# Mutations in an antibody Fv modelled against an AraC family regulator

The target was an AraC family transcriptional regulator from Candidatus Methanomassiliicoccus intestinalis, possibly a single domain of it.

Target sequence: MKELTDDEKYNAIVNRNKKYDGVFWFCAKASECYCMPSCKARTPMRQNIRYFDTQVEAQAAGYRPCKRCRPDKFISNPDKKWY

Starting Fv: VH: QVQLQQSGAELVKPGASVKLSCKASGYTYTSNLAYWVKQRPGQGLEWIGEIWADDGEANFNEKFKSKATLTVDKSSSTAYMQLSSLTSEDSAVYYCTRVSPPLYWGQGTLVTVSA VL: DIQMTQSPASLSVSVGETVTITCRASENINGSLAWYQQKQGKSPQLLVYAASKLMDGVPSRFSGSGSGTQYSLKINSLQSEDFGSYYCQHKRIGSGTFGGGTKLEIK

Here is the predicted structure of the unmutated complex.
């Protein structure tokens, strides 16, 4: 599995790229919640971002799921096209 | 996969200080948070405090604020906890955890404070 | 700080029975609740996070539930390897309160 660089993760957040939802999570240092990369909330300054490889990591650190992007409700089948 | 190796048991006198270590191996240090837990014999778990390896930010349970000091050496992937002014109330097993997938706990370090 | 009240403190049960352990928070914790198992002489191990999500490898006889201030860990059809101590924990930035623990013993 290819490991994402810090630049790749940051660019995914800035572009709100759904391709990376479920691949990594992030928070701002001062926030109480963690988000998926596609979250429409304001992008934190880069120096204030912390990254998580899993939701359990983010929760164990004490962050709660963002109510806007709802990582707690995320279904890891983003390419499913059935309507 | 991450392994957490804690330093060996300590037998110390009241009033002394001790510095415990917790070394992570087998994983790049990408998880930035470590925290420490106290367990006295036959008793439950108490959260002591936490430290972020990326910037050294530390937060403490108020009960331990003047007792414990946390540091991290990023180059060796080792977190440290110093306990000062030891009393018999400090005799316990001390666990470190590393917030990393999955959540890892060290094996614990027994500290015995005895005159 | 948030208080976590866990009950019962101990429980004597037989293999095959169903057990429920409860944890009450002093304020709404919005499902930010973990359950740990600690076997005698061992480090604690995470079983459940986010109130209801099982860690990989945890048997399906374990389940977590609850919301607001009230949370439960249920063990269906108890097995001999399930005896030990159980702890709930609420973790937030700057704190990580544990419940008082529940010792689960063979009857």
């Amino acid at each position: 599995m290819k490991e994402l660089t810090d630049d790749e993760k940051y660019n995914a957040i800035v572009n709100r790229n759904k391709k990376y939802d479920g691949v990594f999570w992030f928070c701002a240092k001062a926030s109480e919640c963690y988000c998926m990369p596609s979250c429409k909330a304001r992008t934190p300054m880069r120096q204030n971002i912390r990254y998580f490889d899993t939701q359990v990591e983010a929760q164990a650190a004490g962050y709660r799921p963002c109510k806007r992007c709802r990582p707690d409700k995320f279904i890891s089948n983003p390419d499913k096209k059935w309507y | 996969q991450v392994q957490l190796q804690q330093s060996g048991a300590e037998l110390v006198k009241p009033g002394a200080s001790v510095k415990l270590s917790c070394k992570a191996s087998g994983y790049t240090y990408t998880s930035n948070l470590a925290y420490w837990v106290k367990q006295r014999p036959g008793q439950g778990l108490e959260w002591i405090g936490e430290i972020w390896a990326d910037d050294g930010e530390a937060n403490f349970n108020e009960k331990f604020k003047s007792k414990a000091t946390l540091t991290v050496d990023k180059s060796s992937s080792t977190a440290y906890m110093q306990l000062s002014s030891l009393t018999s109330e400090d005799s316990a097993v001390y666990y470190c955890t590393r917030v990393s997938p999955p959540l890892y706990w060290g094996q614990g370090t027994l500290v015995t404070v005895s005159a | 700080d948030i208080q976590m009240t866990q009950s019962p403190a101990s429980l004597s049960v037989s293999v095959g029975e169903t057990v429920t352990i409860t944890c009450r928070a002093s304020e709404n914790i919005n499902g930010s609740l973990a359950w740990y198992q600690q076997k005698q002489g061992k480090s604690p191990q995470l079983l459940v996070y986010a109130a209801s999500k099982l860690m990989d490898g945890v048997p399906s006889r374990f389940s977590g539930s609850g919301s607001g201030t009230q949370y439960s860990l249920k063990i269906n059809s108890l097995q001999s390897e399930d005896f030990g101590s159980y702890y709930c924990q609420h973790k937030r930035i700057g704190s990580g309160t544990f419940g008082g623990g529940t010792k689960l013993e063979i009857k």

The site centred on a helical stretch including Val56, Glu57, Ala60 and Ala61. Around it lay a strand carrying Arg50 and Phe52, and loops carrying Lys29, Thr54, Gly62, Tyr63 and Arg64.

All structures and binding effects here were computed rather than measured, and may be mistaken. Each candidate was compared with the parent, the best design so far. Numbering is sequential along each chain; residues labelled heavy or light are the antibody's, and all others the target's.

## Candidate 1

Heavy P101Y with light S32E left predicted affinity essentially unchanged, and the parent was kept. Light Glu32 formed a salt bridge with Arg64, but light Arg92 also came near that like charge. In CDR-H3, heavy Tyr101 kept the proline's contact with Thr54 but lost Glu57. Gains and losses may have cancelled.

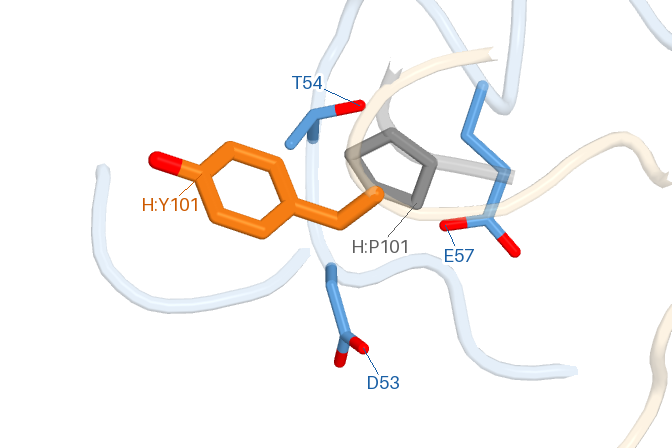
Heavy P101Y near Asp53, Thr54 and Glu57, with old side chains gray, new ones orange and target residues blue throughout the close-ups. The close-ups each come from a single predicted structure, whose polar contacts are dashed; the text goes by what most predictions agree on, which may be fewer bonds.

## Candidate 2

With heavy Y27W, heavy S31D and light S32A, the modelled interface deteriorated sharply. No reliable binding mode emerged. In CDR-H1, heavy Ser31 had grazed Glu57, so an aspartate there might have been repelled.

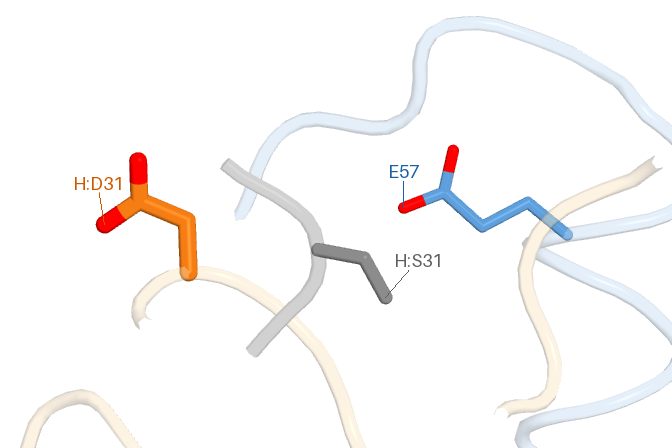
Heavy S31D beside Glu57, overlaid on the parent's pose.

## Candidate 3

Predicted affinity was lower for heavy V99M, light K53Y and light M55L. Heavy Met99 kept the valine's contact with Ala60 but lost Glu57, while light position 53 remained marginal to Asp72. Light Leu55 lost methionine's packing against Val56, perhaps because the branched side chain had less reach.

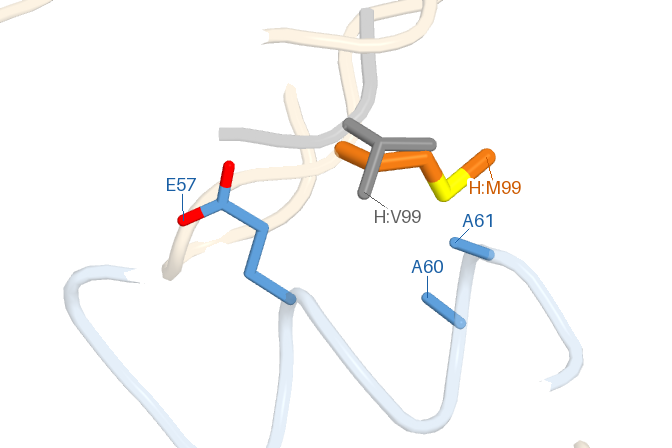
Heavy V99M with Glu57, Ala60 and Ala61.

## Candidate 4

Heavy T30H, heavy L103W and light I93W gave lower predicted affinity. Heavy Trp103 spread over Val56, Glu57 and Ala60, but the pose shifted. In CDR-L3, light Trp93 left Gly62 and Tyr63 for Lys29 and Ala30. Light Lys91 lost its hydrogen bond to the Ala61 backbone, and light Met55 left Val56. The added bulk may have displaced existing contacts.

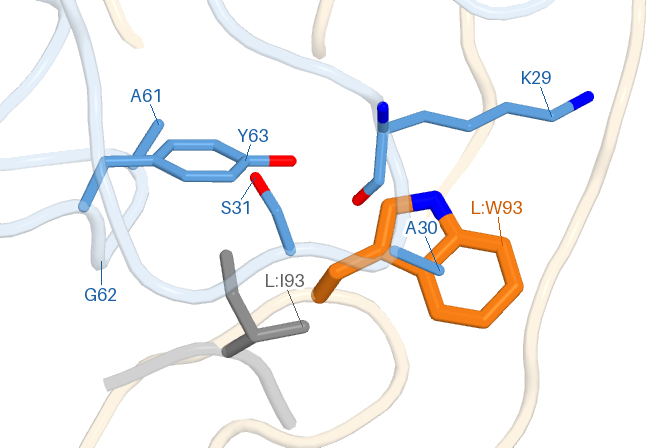
Light I93W with Lys29, Ala30, Gly62 and Tyr63.

## Candidate 5

The modelled interface deteriorated with heavy Y35S, D54G and P101I. Glycine removed the salt bridge between heavy Asp54, in CDR-H2, and Arg50, a plausible cost. Heavy Ile101 retained Thr54 but not Glu57, and the light chain lost some packing against Val56 and Gln59.

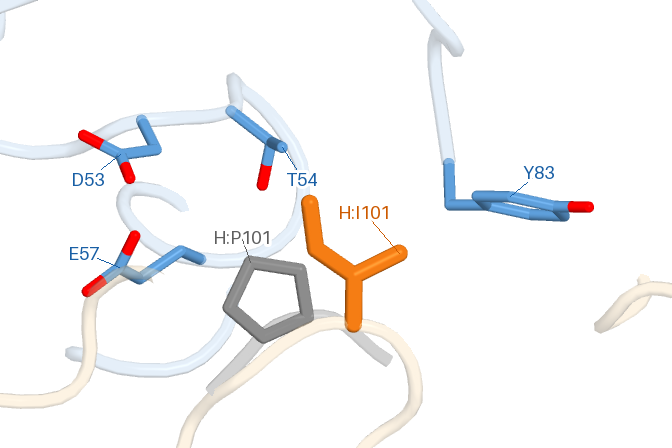
Heavy P101I near Thr54 and Glu57.

## Candidate 6

Heavy Y29S, light R92K and light I93V yielded higher predicted affinity, making this the new parent. Light Val93 covered Gly62 and Tyr63 as isoleucine had, light Lys92 stayed peripheral, and heavy Ser29 made no lasting contact. Heavy Leu103 now packed against Ala60, but the contacts did not otherwise explain the gain.

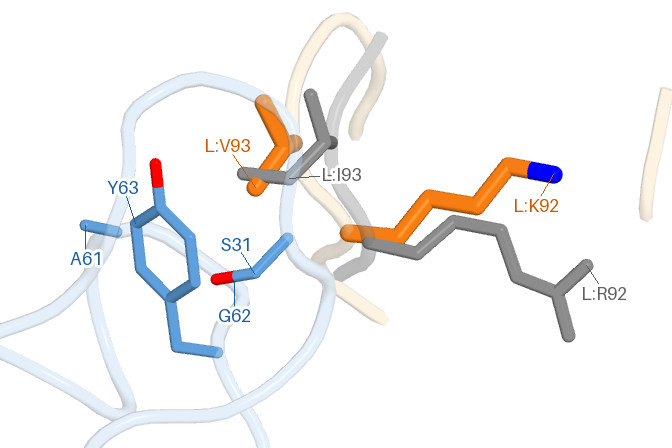
Light I93V and R92K near Ala61, Gly62 and Tyr63.

## Candidate 7

Predicted affinity was much lower after heavy S31L, heavy D54N and light K91P. The complex could not be modelled with confidence. Asparagine lacked the charge that had paired heavy Asp54 with Arg50, and proline could not donate light Lys91's hydrogen bond to Ala61. Either could have contributed.

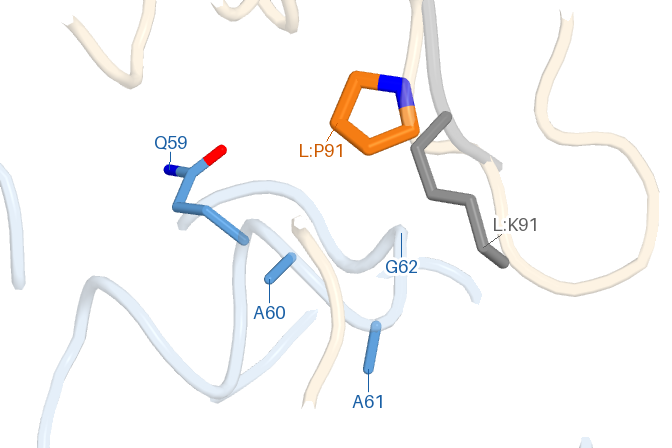
Light K91P near Ala60, Ala61 and Gly62, overlaid on the parent's pose.

## Candidate 8

Under heavy D54T, D55L and V99Y, the modelled interface deteriorated severely. Its placement became uncertain. The mutations removed carboxylates that had engaged Arg50 and Lys29, and put a large ring where valine had fitted against Glu57 and Ala60, possibly crowding the helix.

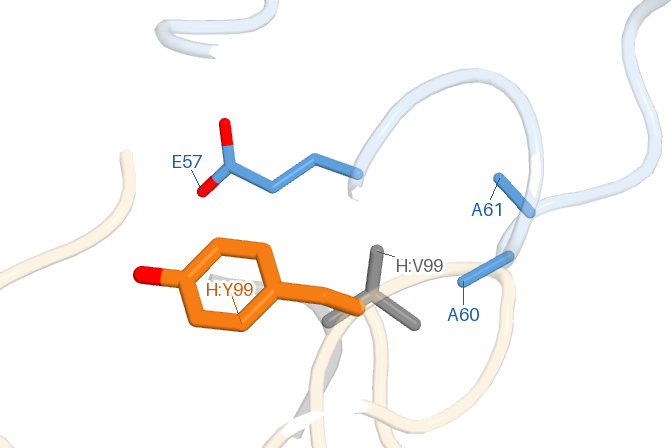
Heavy V99Y against Glu57, Ala60 and Ala61, overlaid on the parent's pose.

## Candidate 9

Combining heavy D55H, light D56S and light V93F led to lower predicted affinity. Heavy His55 hydrogen-bonded to Arg50, replacing the aspartate's salt bridges to Arg50 and Lys29. Heavy Asp54 also lost Arg50, and heavy Trp52 left Ala61 and Tyr63. Like tryptophan earlier, light Phe93 moved to Lys29 and Ala30, suggesting that aromatic rings fitted poorly against Gly62 and Tyr63.

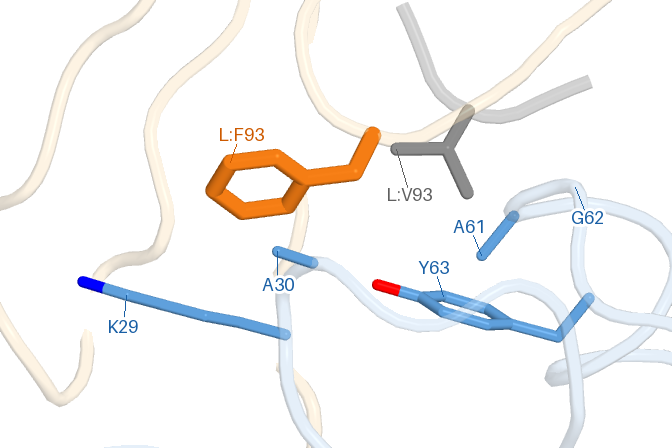
Light V93F with Lys29, Ala30, Gly62 and Tyr63.

## Candidate 10

The modelled interface improved with heavy P101Y and light N30Y, which were carried forward. Heavy Tyr101 added Val56 to the proline's contacts with Thr54 and Glu57. In CDR-L1, light Tyr30 packed against Arg64, which asparagine had only brushed; aromatic rings often suit arginine's flat guanidinium. Heavy Ser29 and Thr30 also gained hydrogen bonds. P101Y had brought no net gain in candidate 1, so context or light Tyr30 may have mattered.

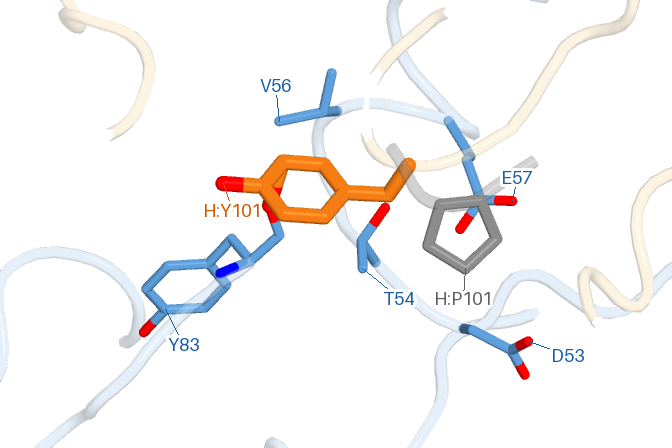
Heavy P101Y with Thr54, Val56 and Glu57.

## Candidate 11

Heavy S31N, heavy A58T and light V93I produced higher predicted affinity and a new parent. Heavy Asn31 rested against Arg50, the restored light Ile93 kept Gly62 and Tyr63, and heavy Thr58 stayed out of contact. Heavy Tyr101 gained a backbone hydrogen bond to Glu57, and heavy Leu103 packed against Val56 and Ala60. This closer fit to the helix may have outweighed the hydrogen bonds lost from heavy Ser29 and Thr30.

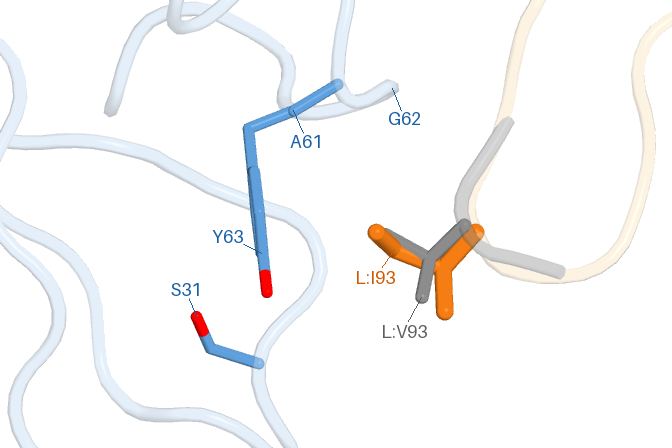
Light V93I near Gly62 and Tyr63.

## Candidate 12

For heavy Y27S, L33I and D55T, predicted affinity was lower. Heavy Ile33 still touched Ala61, but heavy Thr55 offered only a hydrogen bond to Lys29 in place of salt bridges. Heavy Glu57 switched from Arg50 to Lys29, and heavy Trp52 lost Phe52 and Ala61. The missing charge may have unsettled CDR-H2.

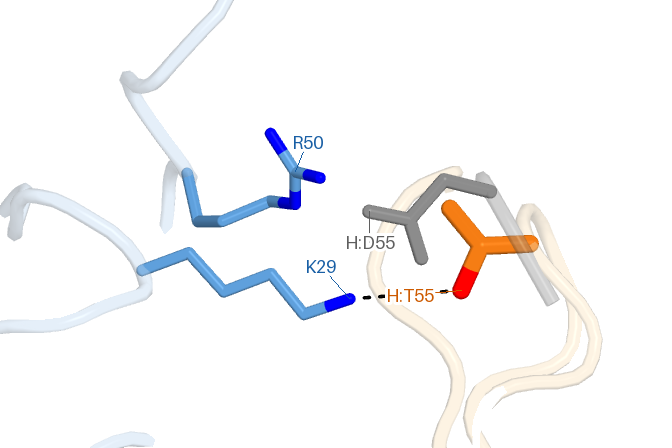
Heavy D55T with Lys29 and Arg50.

## Candidate 13

Heavy A53P, light M55L and light S95T caused the modelled interface to deteriorate. Light Leu55 again failed to hold Val56, supporting a preference for methionine. The other mutated positions made no stable contact, though proline might have altered CDR-H2. Heavy Asn31 also left Arg50, and heavy Leu103 left Val56.

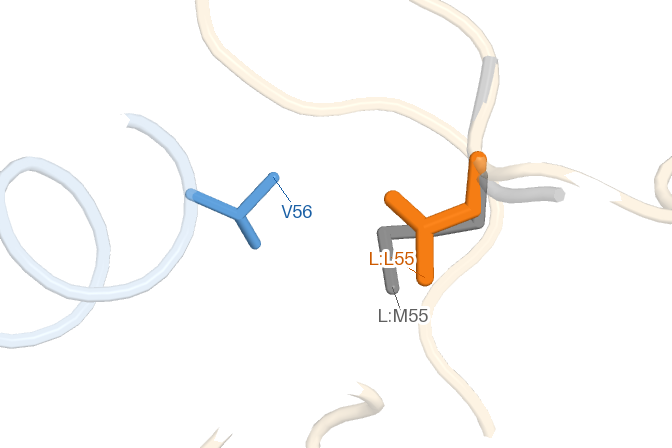
Light M55L beside Val56.

## Candidate 14

Heavy W52S, Y101R and L103V resulted in far lower predicted affinity. No dependable pose was found. Heavy Trp52 had spanned Arg50, Phe52, Ala61 and Tyr63, a surface serine could not cover. The other mutations replaced residues packed against Val56, so several losses probably compounded.

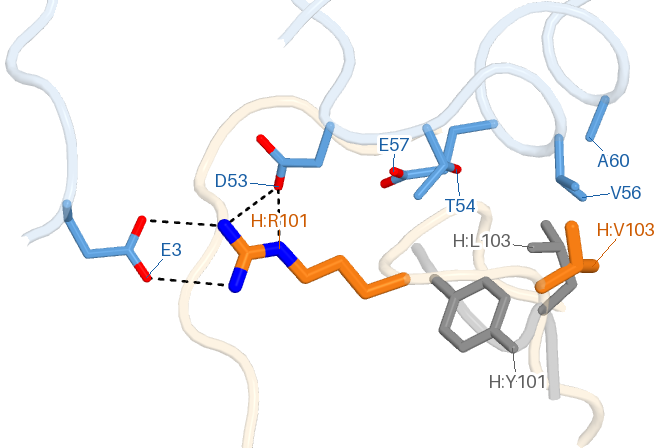
Heavy Y101R and L103V near Thr54, Val56, Glu57 and Ala60, overlaid on the parent's pose.

## Candidate 15

The modelled interface deteriorated markedly with heavy Y27L, N31Q and S100F. Heavy Gln31 traded packing against Arg50 for a hydrogen bond to Glu57, heavy Phe100 only skimmed Glu57, and heavy Leu103 lost Val56. CDR-H1 gained hydrogen bonds to Asp53 and Glu3, leaving the size of the decline poorly explained.

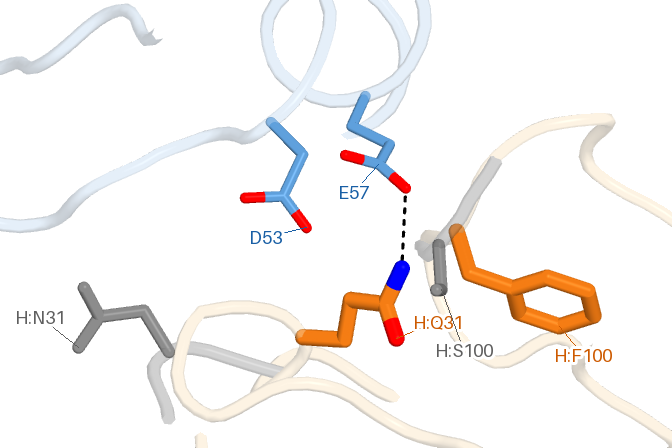
Heavy N31Q and S100F near Asp53 and Glu57, with the parent overlaid on the new pose.

## Candidate 16

With heavy D54N, light Y30H and light S32N, predicted affinity was much lower, and the parent stood. Light His30 still packed against Arg64 and light Asn32 remained marginal, but heavy Asn54 lost Arg50. Heavy Leu103 also left Val56, and light Ile93 left Gly62. Every candidate replacing heavy Asp54 fared worse, suggesting that its charge mattered, although it was never mutated alone.

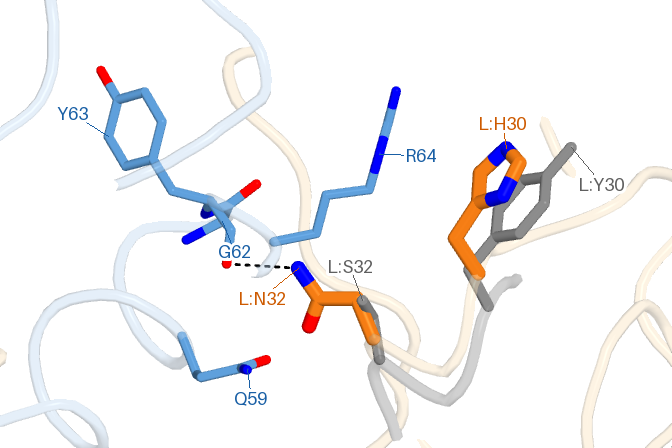
Light S32N and Y30H with Gln59, Gly62, Tyr63 and Arg64.

## The resulting design

Candidate 11 was the best overall, with a confidently modelled interface and much higher predicted affinity than the start. It carried heavy Y29S, S31N, A58T and P101Y, and light N30Y and R92K.

Final Fv: VH: QVQLQQSGAELVKPGASVKLSCKASGYTSTNNLAYWVKQRPGQGLEWIGEIWADDGETNFNEKFKSKATLTVDKSSSTAYMQLSSLTSEDSAVYYCTRVSYPLYWGQGTLVTVSA VL: DIQMTQSPASLSVSVGETVTITCRASENIYGSLAWYQQKQGKSPQLLVYAASKLMDGVPSRFSGSGSGTQYSLKINSLQSEDFGSYYCQHKKIGSGTFGGGTKLEIK

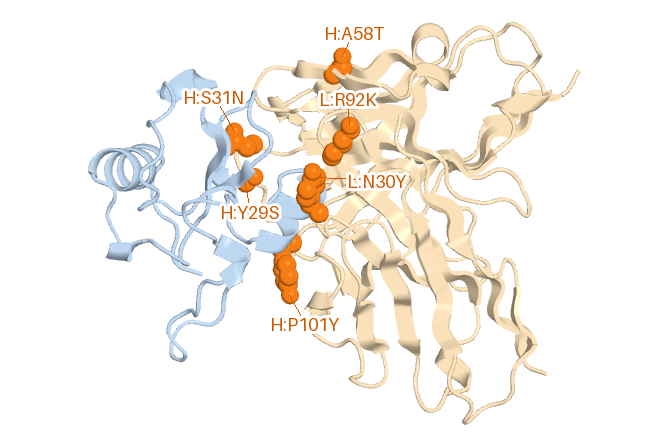
The final complex, with the target pale blue, the antibody pale orange and side chains differing from the start as orange spheres.

Although no mutation was tested alone, the predictions favored an acidic CDR-H2: heavy Asp54, Asp55 and Glu57 around Arg50, with heavy Asp55 also reaching Lys29 and the broad ring of heavy Trp52 alongside. The helix was best covered by compact aliphatic residues (heavy Leu33, Val99 and Leu103), aromatic heavy Tyr101 and light Tyr49, and flexible light Met55 against Val56. Nearby, the models favored light Lys91 hydrogen-bonding to the Ala61 backbone, isoleucine or valine at light 93 against Gly62 and Tyr63, and light Tyr30 against Arg64.

The predictions argued against removing the charge at heavy 54 or 55, shrinking heavy Trp52, enlarging heavy Val99, or placing leucine at light 55, proline at light 91 or an aromatic ring at light 93.